The target is a bacterial glutamine amidotransferase, or possibly one domain of it. The site is a largely hydrophobic surface formed by its N-terminal strand, the helix that follows, a neighbouring strand and the C-terminal helix.

Target sequence: MVIGICLGSQLIGEALGAAVCQSPEKEIGHYPITLTEAGLRHPFIDHFGSPLTVGHWHNDMPGLTDQATVLAESEGCPRQIVQYGNFIYGFQCHMEFTVEAVEGLIQHSQQELADAQRKRFIRSVAEMRTWNYQEMNRKLWQFLDRLVENHQQ

Starting nanobody (VHH): QVQLVESGGGLVQAGGSLRLSCAASGYTDDNYFIGWFRQAPGKEREGVAAMLVIYDDTLYADSVKGRFTISRDKGKNTVYLQMDSLKPEDTATYYCAAAAGIIVTADDFQWGQGTQVTVSS

The two are predicted to dock like this:
Amino acid sequence: MVIGICLGSQLIGEALGAAVCQSPEKEIGHYPITLTEAGLRHPFIDHFGSPLTVGHWHNDMPGLTDQATVLAESEGCPRQIVQYGNFIYGFQCHMEFTVEAVEGLIQHSQQELADAQRKRFIRSVAEMRTWNYQEMNRKLWQFLDRLVENHQQ
Amino acid sequence: QVQLVESGGGLVQAGGSLRLSCAASGYTDDNYFIGWFRQAPGKEREGVAAMLVIYDDTLYADSVKGRFTISRDKGKNTVYLQMDSLKPEDTATYYCAAAAGIIVTADDFQWGQGTQVTVSS
């Protein structure tokens, strides 16, 4: 049994009829998210802890449907994790980032990084290259395991 | 290899109906997310309707609620968009797109070629 999840993808939100919005702040690099009241009580999310530092590379955020519940936010973006349905989530943050993925983004986005230098939530290239992505990745794997296990019941 | 093929587009008068089909081949089970999207010239692409296929769980954009219905034919691996009470503003190229897997990004979506829908006043 497979469950569709959106990790920072704008297409899932659009397909659900929720227009993408501009985020209040651009975020590039690792910054904390905090769980909302709903996130703290959510059996698939509560193991994240609050705060949890996660990867980011965004200027936009997902739209909200009437049924959507926001599970996590950051200082720069109020919609970091959104639940649209029992089996449909949108992650604006990038909990799947590896050192290799981030290095690829750095190499192909140098003009964007130069243009963003004065913004509040922008990590340096050196910081992004040396950060440990593994704890964030394990938290994501545990969420996916819980989601799949519950679905099989 | 997954392939999506749309059909059923055409010219219709305002207030009329059309049914679009998306033939989805290459999926081995019902564990995929599929959606209908549209794009008018000079406008951004927008989602219209979506289905998490294994649950027959459907969602609609506000602009089409009550007029459009997404459905599927399990025996034929085909997803439909029934469009009723069509308006000139529904004129667009309509695409189906689908992604399988637990974690999906924009690049994981497979897209059909699109079918033109034109609604005349």

Every structure and binding effect described here comes from computation, and none has been measured. Residues are numbered sequentially along each chain, without an antibody scheme.

In the starting design, binder residues Phe33, Phe37, Ala50, Leu59, Phe109 and Trp111 cover the target's helix from Leu11 to Leu16. In CDR2, Leu52 rests on target Ile88, and Tyr55 meets target Met1, Phe87 and His151. In CDR3, Ile103 touches target Leu144, while Val104 pairs its backbone with target Ile5. Each mutant is compared with the best design so far, called the reference.

With p.Leu52Asp and p.Leu59Phe, the binder is predicted to hold the target more firmly. In CDR2, position 52 trades packing against target Ile88 for a hydrogen bond to the backbone of target Met1. Phe59 keeps the leucine's contact with target Leu16 and also reaches Ile88, while binder Ile102 gains packing against target Ile3. The larger ring may take over the hydrophobic role that position 52 gives up, though the two contributions cannot be separated. This mutant becomes the reference.

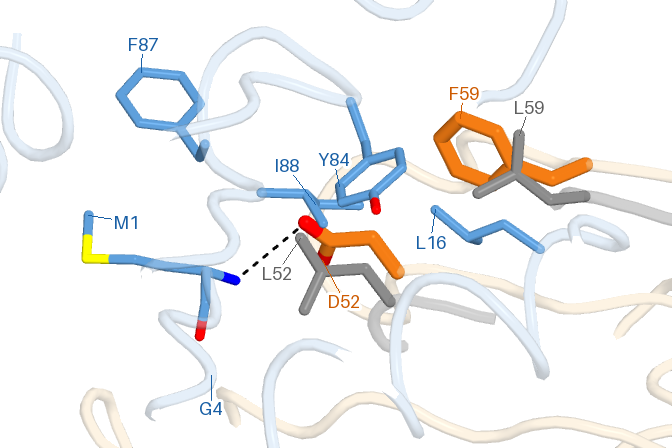
The mutations p.Leu52Asp and p.Leu59Phe near target Met1, Leu16 and Ile88, with old side chains in gray, new ones in orange and target residues in blue. Dashes in these pictures mark polar contacts in a single prediction; a bond that most other predictions lack is treated as absent in the text.

The mutant carrying p.Phe33Leu and p.Asp52Val is predicted to bind far worse than the reference. Phe33, in CDR1, spans target Val2, Ala15, Leu16 and Ile88, whereas leucine only grazes Leu16. Val52 touches target Ile88 but cannot make the aspartate's hydrogen bond to Met1. A new salt bridge from binder Lys65 to target Asp66 apparently does not offset these losses, and the reference stands.

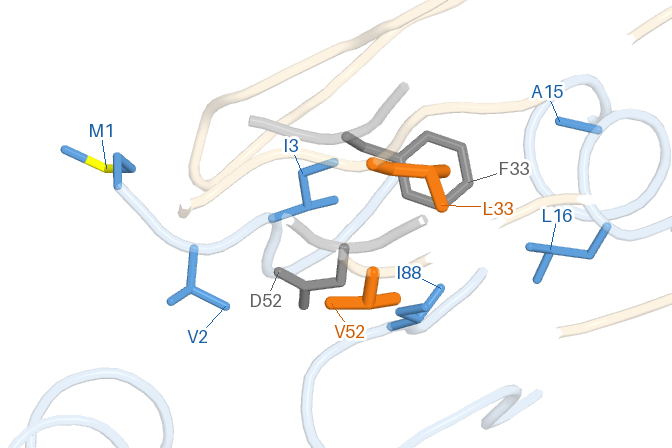
The mutations p.Phe33Leu and p.Asp52Val beside target Met1, Val2, Ala15, Leu16 and Ile88.

In the presence of p.Ile102Gly and p.Thr105Pro, computed binding is greatly diminished. No reliable complex emerges, so any explanation rests on the old CDR3 contacts. Ile102 lies against target Met1 and Ile3 and pairs its backbone with Ile3, while Thr105 just brushes target Gly8. Glycine removes a side chain and adds flexibility, and proline restricts the backbone, so either could disturb the strand pairing. Neither is kept.

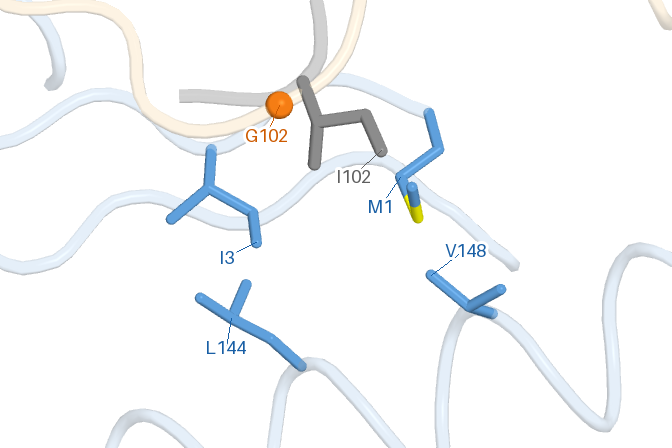
The mutation p.Ile102Gly with target Met1, Ile3, Leu144 and Val148.

Next to the reference, the mutant with p.Phe33Glu and p.Tyr55Phe is expected to bind far worse. It cannot be placed on the target with confidence. Glutamate would put a charge among the nonpolar target residues around binder Phe33, and phenylalanine at 55 lacks the hydroxyl for a hydrogen bond to target His151. Burying the charge is plausibly the greater cost. Both mutations are dropped.

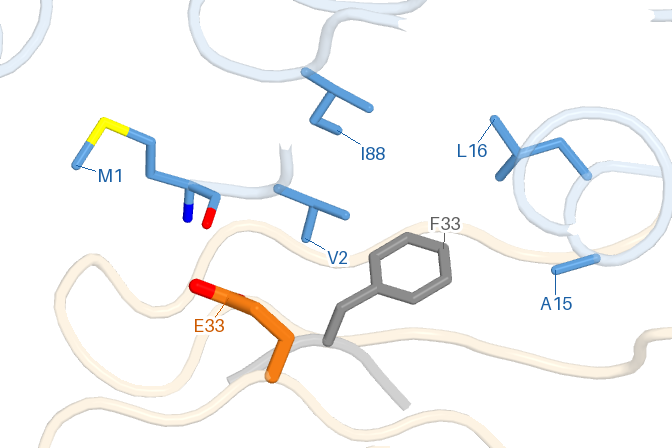
The mutation p.Phe33Glu among target Val2, Ala15, Leu16 and Ile88.

Due to p.Phe59Leu and p.Val104Ile, the modelled interaction is undermined. Ile104 preserves the valine's backbone bonds to target Ile3 and Ile5 and adds contact with Ile12. Leu59 still touches target Leu16, but meets Tyr84 in place of Ile88. Despite some gains elsewhere in CDR2, binder Phe33 loses target Leu16 and binder Ile102 loses its packing against target Ile3. The overall hydrophobic fit seems poorer, and the reference is unchanged.

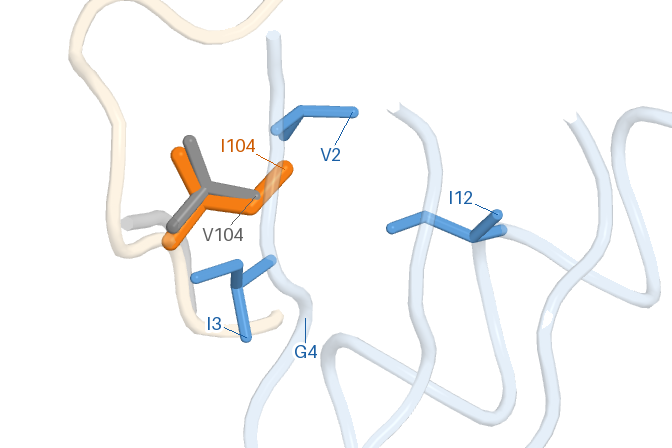
The mutation p.Val104Ile next to target Val2, Ile3, Gly4 and Ile12.

With p.Ala50Leu and p.Val104Tyr, the binder is predicted to hold the target less firmly. Leu50, in CDR2, extends its contact from target Ala15 to Leu16 as well. Tyr104 lies against target Ile5 and makes a backbone bond to Gly8, replacing the valine's bonds to Ile3 and Ile5. The whole binder shifts: CDR2 gains contacts, but Phe33 loses target Ala15 and Leu16, and Phe37 loses target Leu11. The added bulk probably does not fit the original seating, and neither mutation is retained.

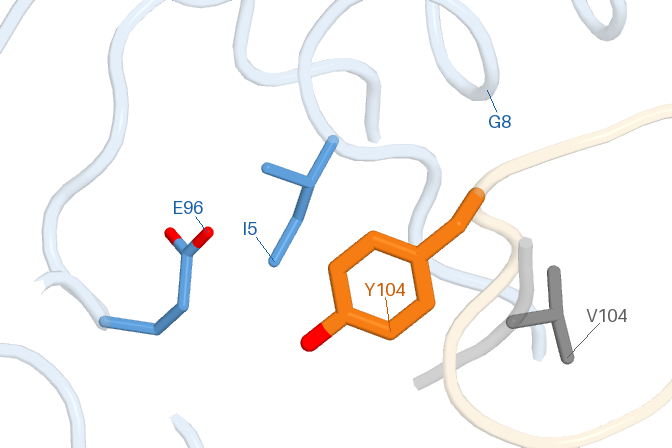
The mutation p.Val104Tyr near target Ile5, Gly8 and Glu96, with the old binder laid onto the new pose.

For the mutant with p.Phe33Leu and p.Gly101Arg, computed binding is about equivalent to that of the reference. Leu33 keeps only target Leu16, and binder Tyr55 loses target His151. However, where Gly101 in CDR3 scarcely reaches target Met1, Arg101 forms backbone hydrogen bonds with Met1 and Ile3. Binder Asn31 also gains a backbone pairing with target Met1 and contact with His151. These additions may compensate for the missing ring. The reference stays.

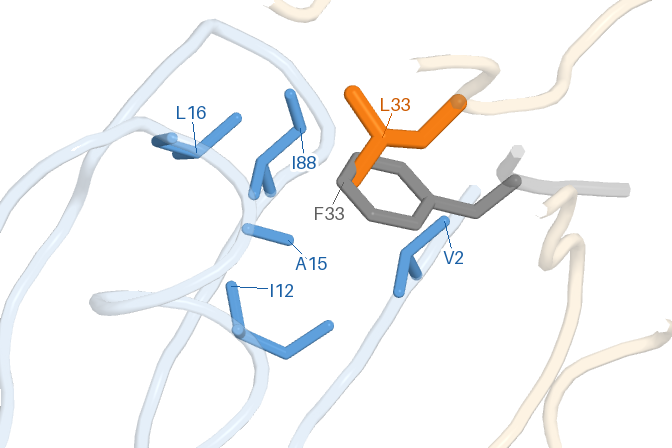
The mutation p.Phe33Leu with target Val2, Ile12, Ala15, Leu16 and Ile88.

In the presence of p.Phe33Tyr and p.Gly101Asp, predicted binding falls sharply. There is no dependable pose to inspect. Tyrosine would bring a hydroxyl into the nonpolar surroundings of Phe33, while aspartate adds a charge near target Met1 and removes glycine's backbone freedom. Either could be responsible, and both are discarded.

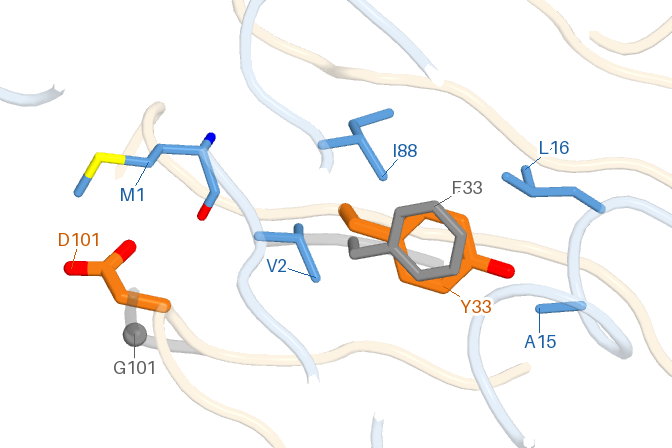
The mutations p.Phe33Tyr and p.Gly101Asp beside target Met1, Val2, Ala15, Leu16 and Ile88.

Next to the reference, the mutant with p.Asn31Gly and p.Phe109Tyr is modelled as binding far worse. Asn31, in CDR1, touches target Met1 and hydrogen bonds to its backbone, whereas glycine makes no lasting contact. Tyr109, in CDR3, sits on target Leu11 as the phenylalanine does, but framework Phe37 loses that residue. The binder may thus be loosened at both the N-terminus and the helix of the target. The reference stands.

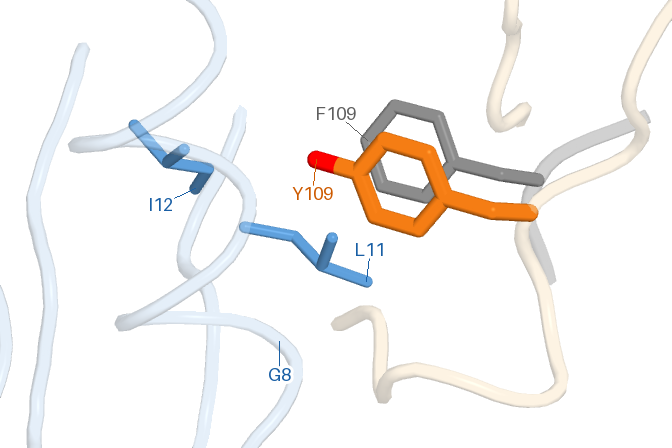
The mutation p.Phe109Tyr near target Gly8, Leu11 and Ile12.

Due to p.Tyr55Met and p.Asp57Glu, the predicted interaction is reinforced. Met55 keeps the tyrosine's packing against target Phe87 and His151 but gives up the hydrogen bond to His151. Neither acidic residue at CDR2 position 57 engages the target consistently. Flexible methionine may settle more comfortably here, but the contacts do not explain the gain. This mutant becomes the reference.

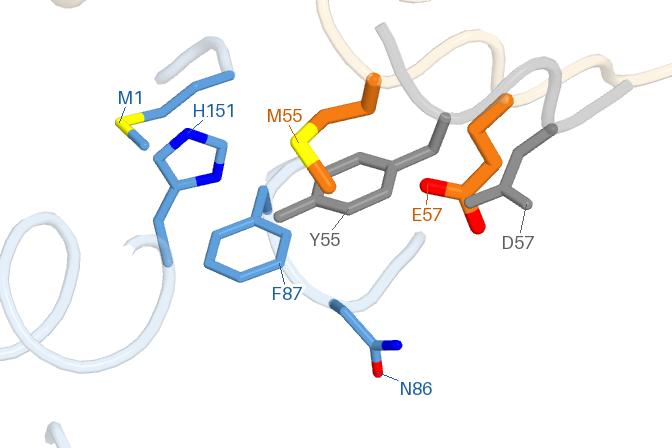
The mutations p.Tyr55Met and p.Asp57Glu with target Met1, Asn86, Phe87 and His151.

With p.Asn31Phe and p.Phe33Trp, the binder is expected to hold the target far less firmly. Its placement becomes uncertain. Phenylalanine at 31 has no polar side chain to bond with the backbone of target Met1. Tryptophan may be too large for the space Phe33 fills among target Val2, Ile12, Ala15, Leu16 and Ile88. Neither is carried forward.

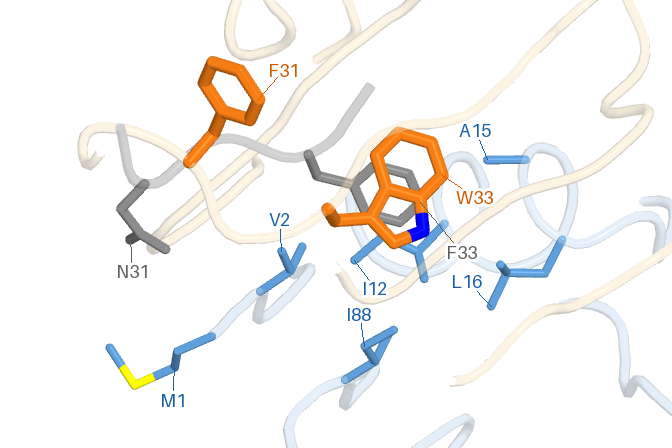
The mutations p.Asn31Phe and p.Phe33Trp among target Met1, Val2, Ile12, Ala15, Leu16 and Ile88.

The mutant carrying p.Phe33Leu and p.Glu57Arg is judged far worse than the reference in predicted binding. It yields no trustworthy complex. Leucine probably underfills the space left by Phe33, here without Arg101 to compensate. Glu57 has no stable target partner, so the contacts cannot say what reversing its charge does. The reference is retained.

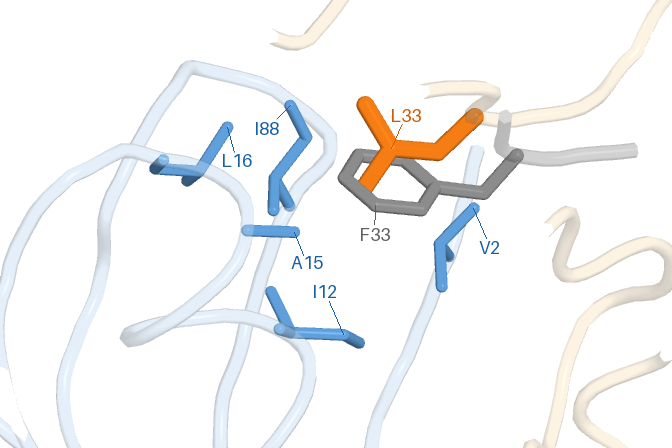
The mutation p.Phe33Leu beside target Val2, Ile12, Ala15, Leu16 and Ile88.

In the presence of p.Ile103Met and p.Thr105Tyr, modelled binding is enhanced. Met103 keeps the isoleucine's contacts with target Ile5 and Leu144 and extends to Glu96. Where Thr105 only skims target Ile5 and Gly8, Tyr105 lies against Ile5 and Glu96 and hydrogen bonds to the latter. Binder Asp52 and Phe59 also pick up target Ile88 and Gly85, respectively. The longer side chains seem to widen the CDR3 footprint without disturbing its strand pairing, though neither can be credited alone. This mutant becomes the reference.

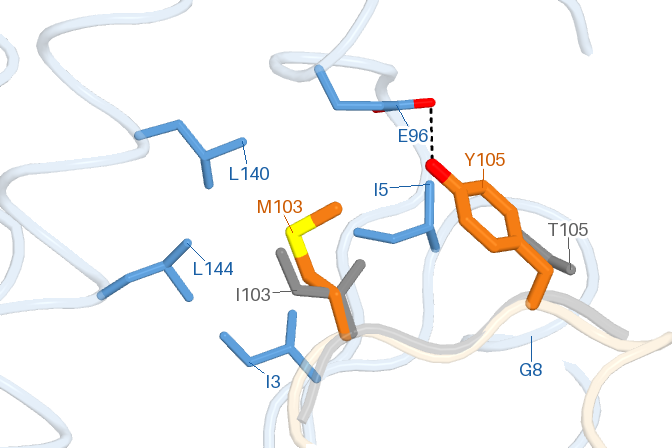
The mutations p.Ile103Met and p.Thr105Tyr near target Ile5, Gly8, Glu96 and Leu144.

Next to the reference, the mutant with p.Phe33Gln and p.Ala106Gly is predicted to bind far worse. No convincing pose is found. Glutamine offers a polar amide to the hydrophobic patch under Phe33, and glycine removes the methyl group that Ala106, in CDR3, sets against target Leu7. Both plausibly cost nonpolar packing, and both are dropped.

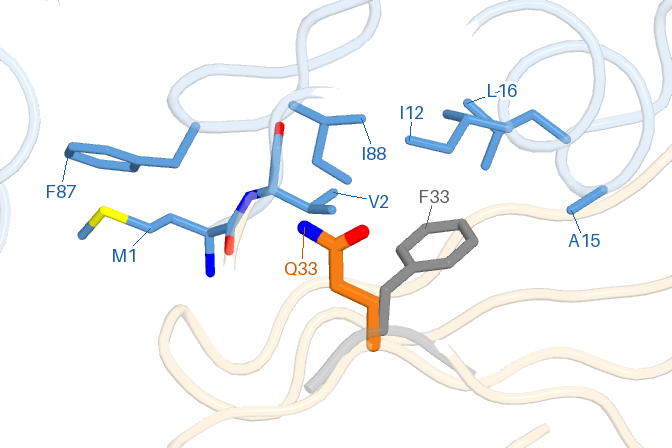
The mutation p.Phe33Gln near target Val2, Ile12, Ala15, Leu16 and Ile88, with the mutant laid onto the reference pose.

Due to p.Phe33His and p.Tyr105Gln, the computed interaction is severely undermined. Again the binder cannot be positioned reliably. Histidine keeps a ring at 33, but a smaller and more polar one. Glutamine at 105 could still donate a hydrogen bond, yet lacks the aromatic face that covers target Ile5 and Glu96. Either loss may matter, and the reference stands.

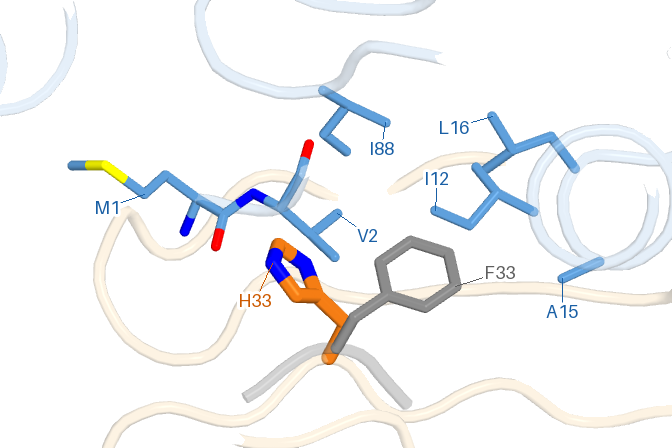
The mutation p.Phe33His near target Val2, Ile12, Ala15, Leu16 and Ile88, with the mutant laid onto the reference pose.

The best design overall carries p.Leu52Asp, p.Tyr55Met, p.Asp57Glu, p.Leu59Phe, p.Ile103Met and p.Thr105Tyr. It is predicted to bind far better than the starting nanobody, and its interface is modelled with confidence.

Final sequence: QVQLVESGGGLVQAGGSLRLSCAASGYTDDNYFIGWFRQAPGKEREGVAAMDVIMDETFYADSVKGRFTISRDKGKNTVYLQMDSLKPEDTATYYCAAAAGIMVYADDFQWGQGTQVTVSS

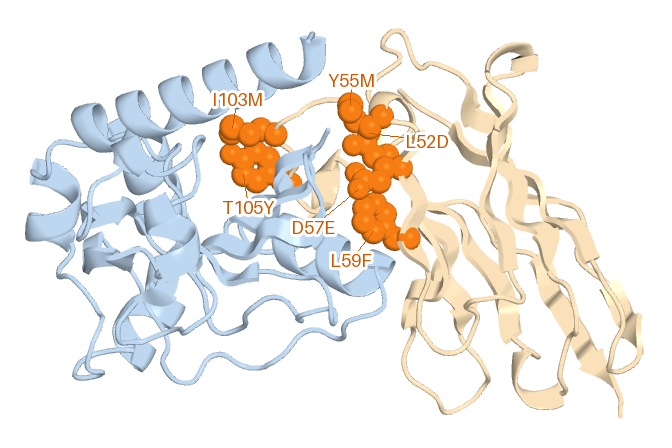
The final complex, with the target in pale blue, the binder in pale orange and the side chains that differ from the start as orange spheres.

The predictions favor a binder that pairs with the target's N-terminal strand and covers the hydrophobic surface beside it. Binder Ile102 and Val104 supply the backbone bonds to target Ile3 and Ile5, a role that suits β-branched side chains. Phe33 bridges the target's helix and strands, and Phe59 spans target Leu16 and Ile88. Aromatic Phe37, Phe109 and Trp111 surround target Leu11, small Ala50 fits against target Ala15, and framework Arg45 forms a salt bridge with target Glu14.

Around this core, the favored binder has polar Asn31 and Asp52 bonding to the backbone of target Met1, flexible nonpolar methionines at 55 and 103, and Tyr105 offering both a ring and a hydrogen bond to target Glu96. Because the mutations come in pairs, these individual preferences remain inferences. The predictions argue against glycine at 31, 102 or 106, proline at 105, and added bulk at 50 and 104. Above all, they favor keeping Phe33: every mutant that replaces it is predicted to bind far worse, except leucine paired with Arg101, which only draws level.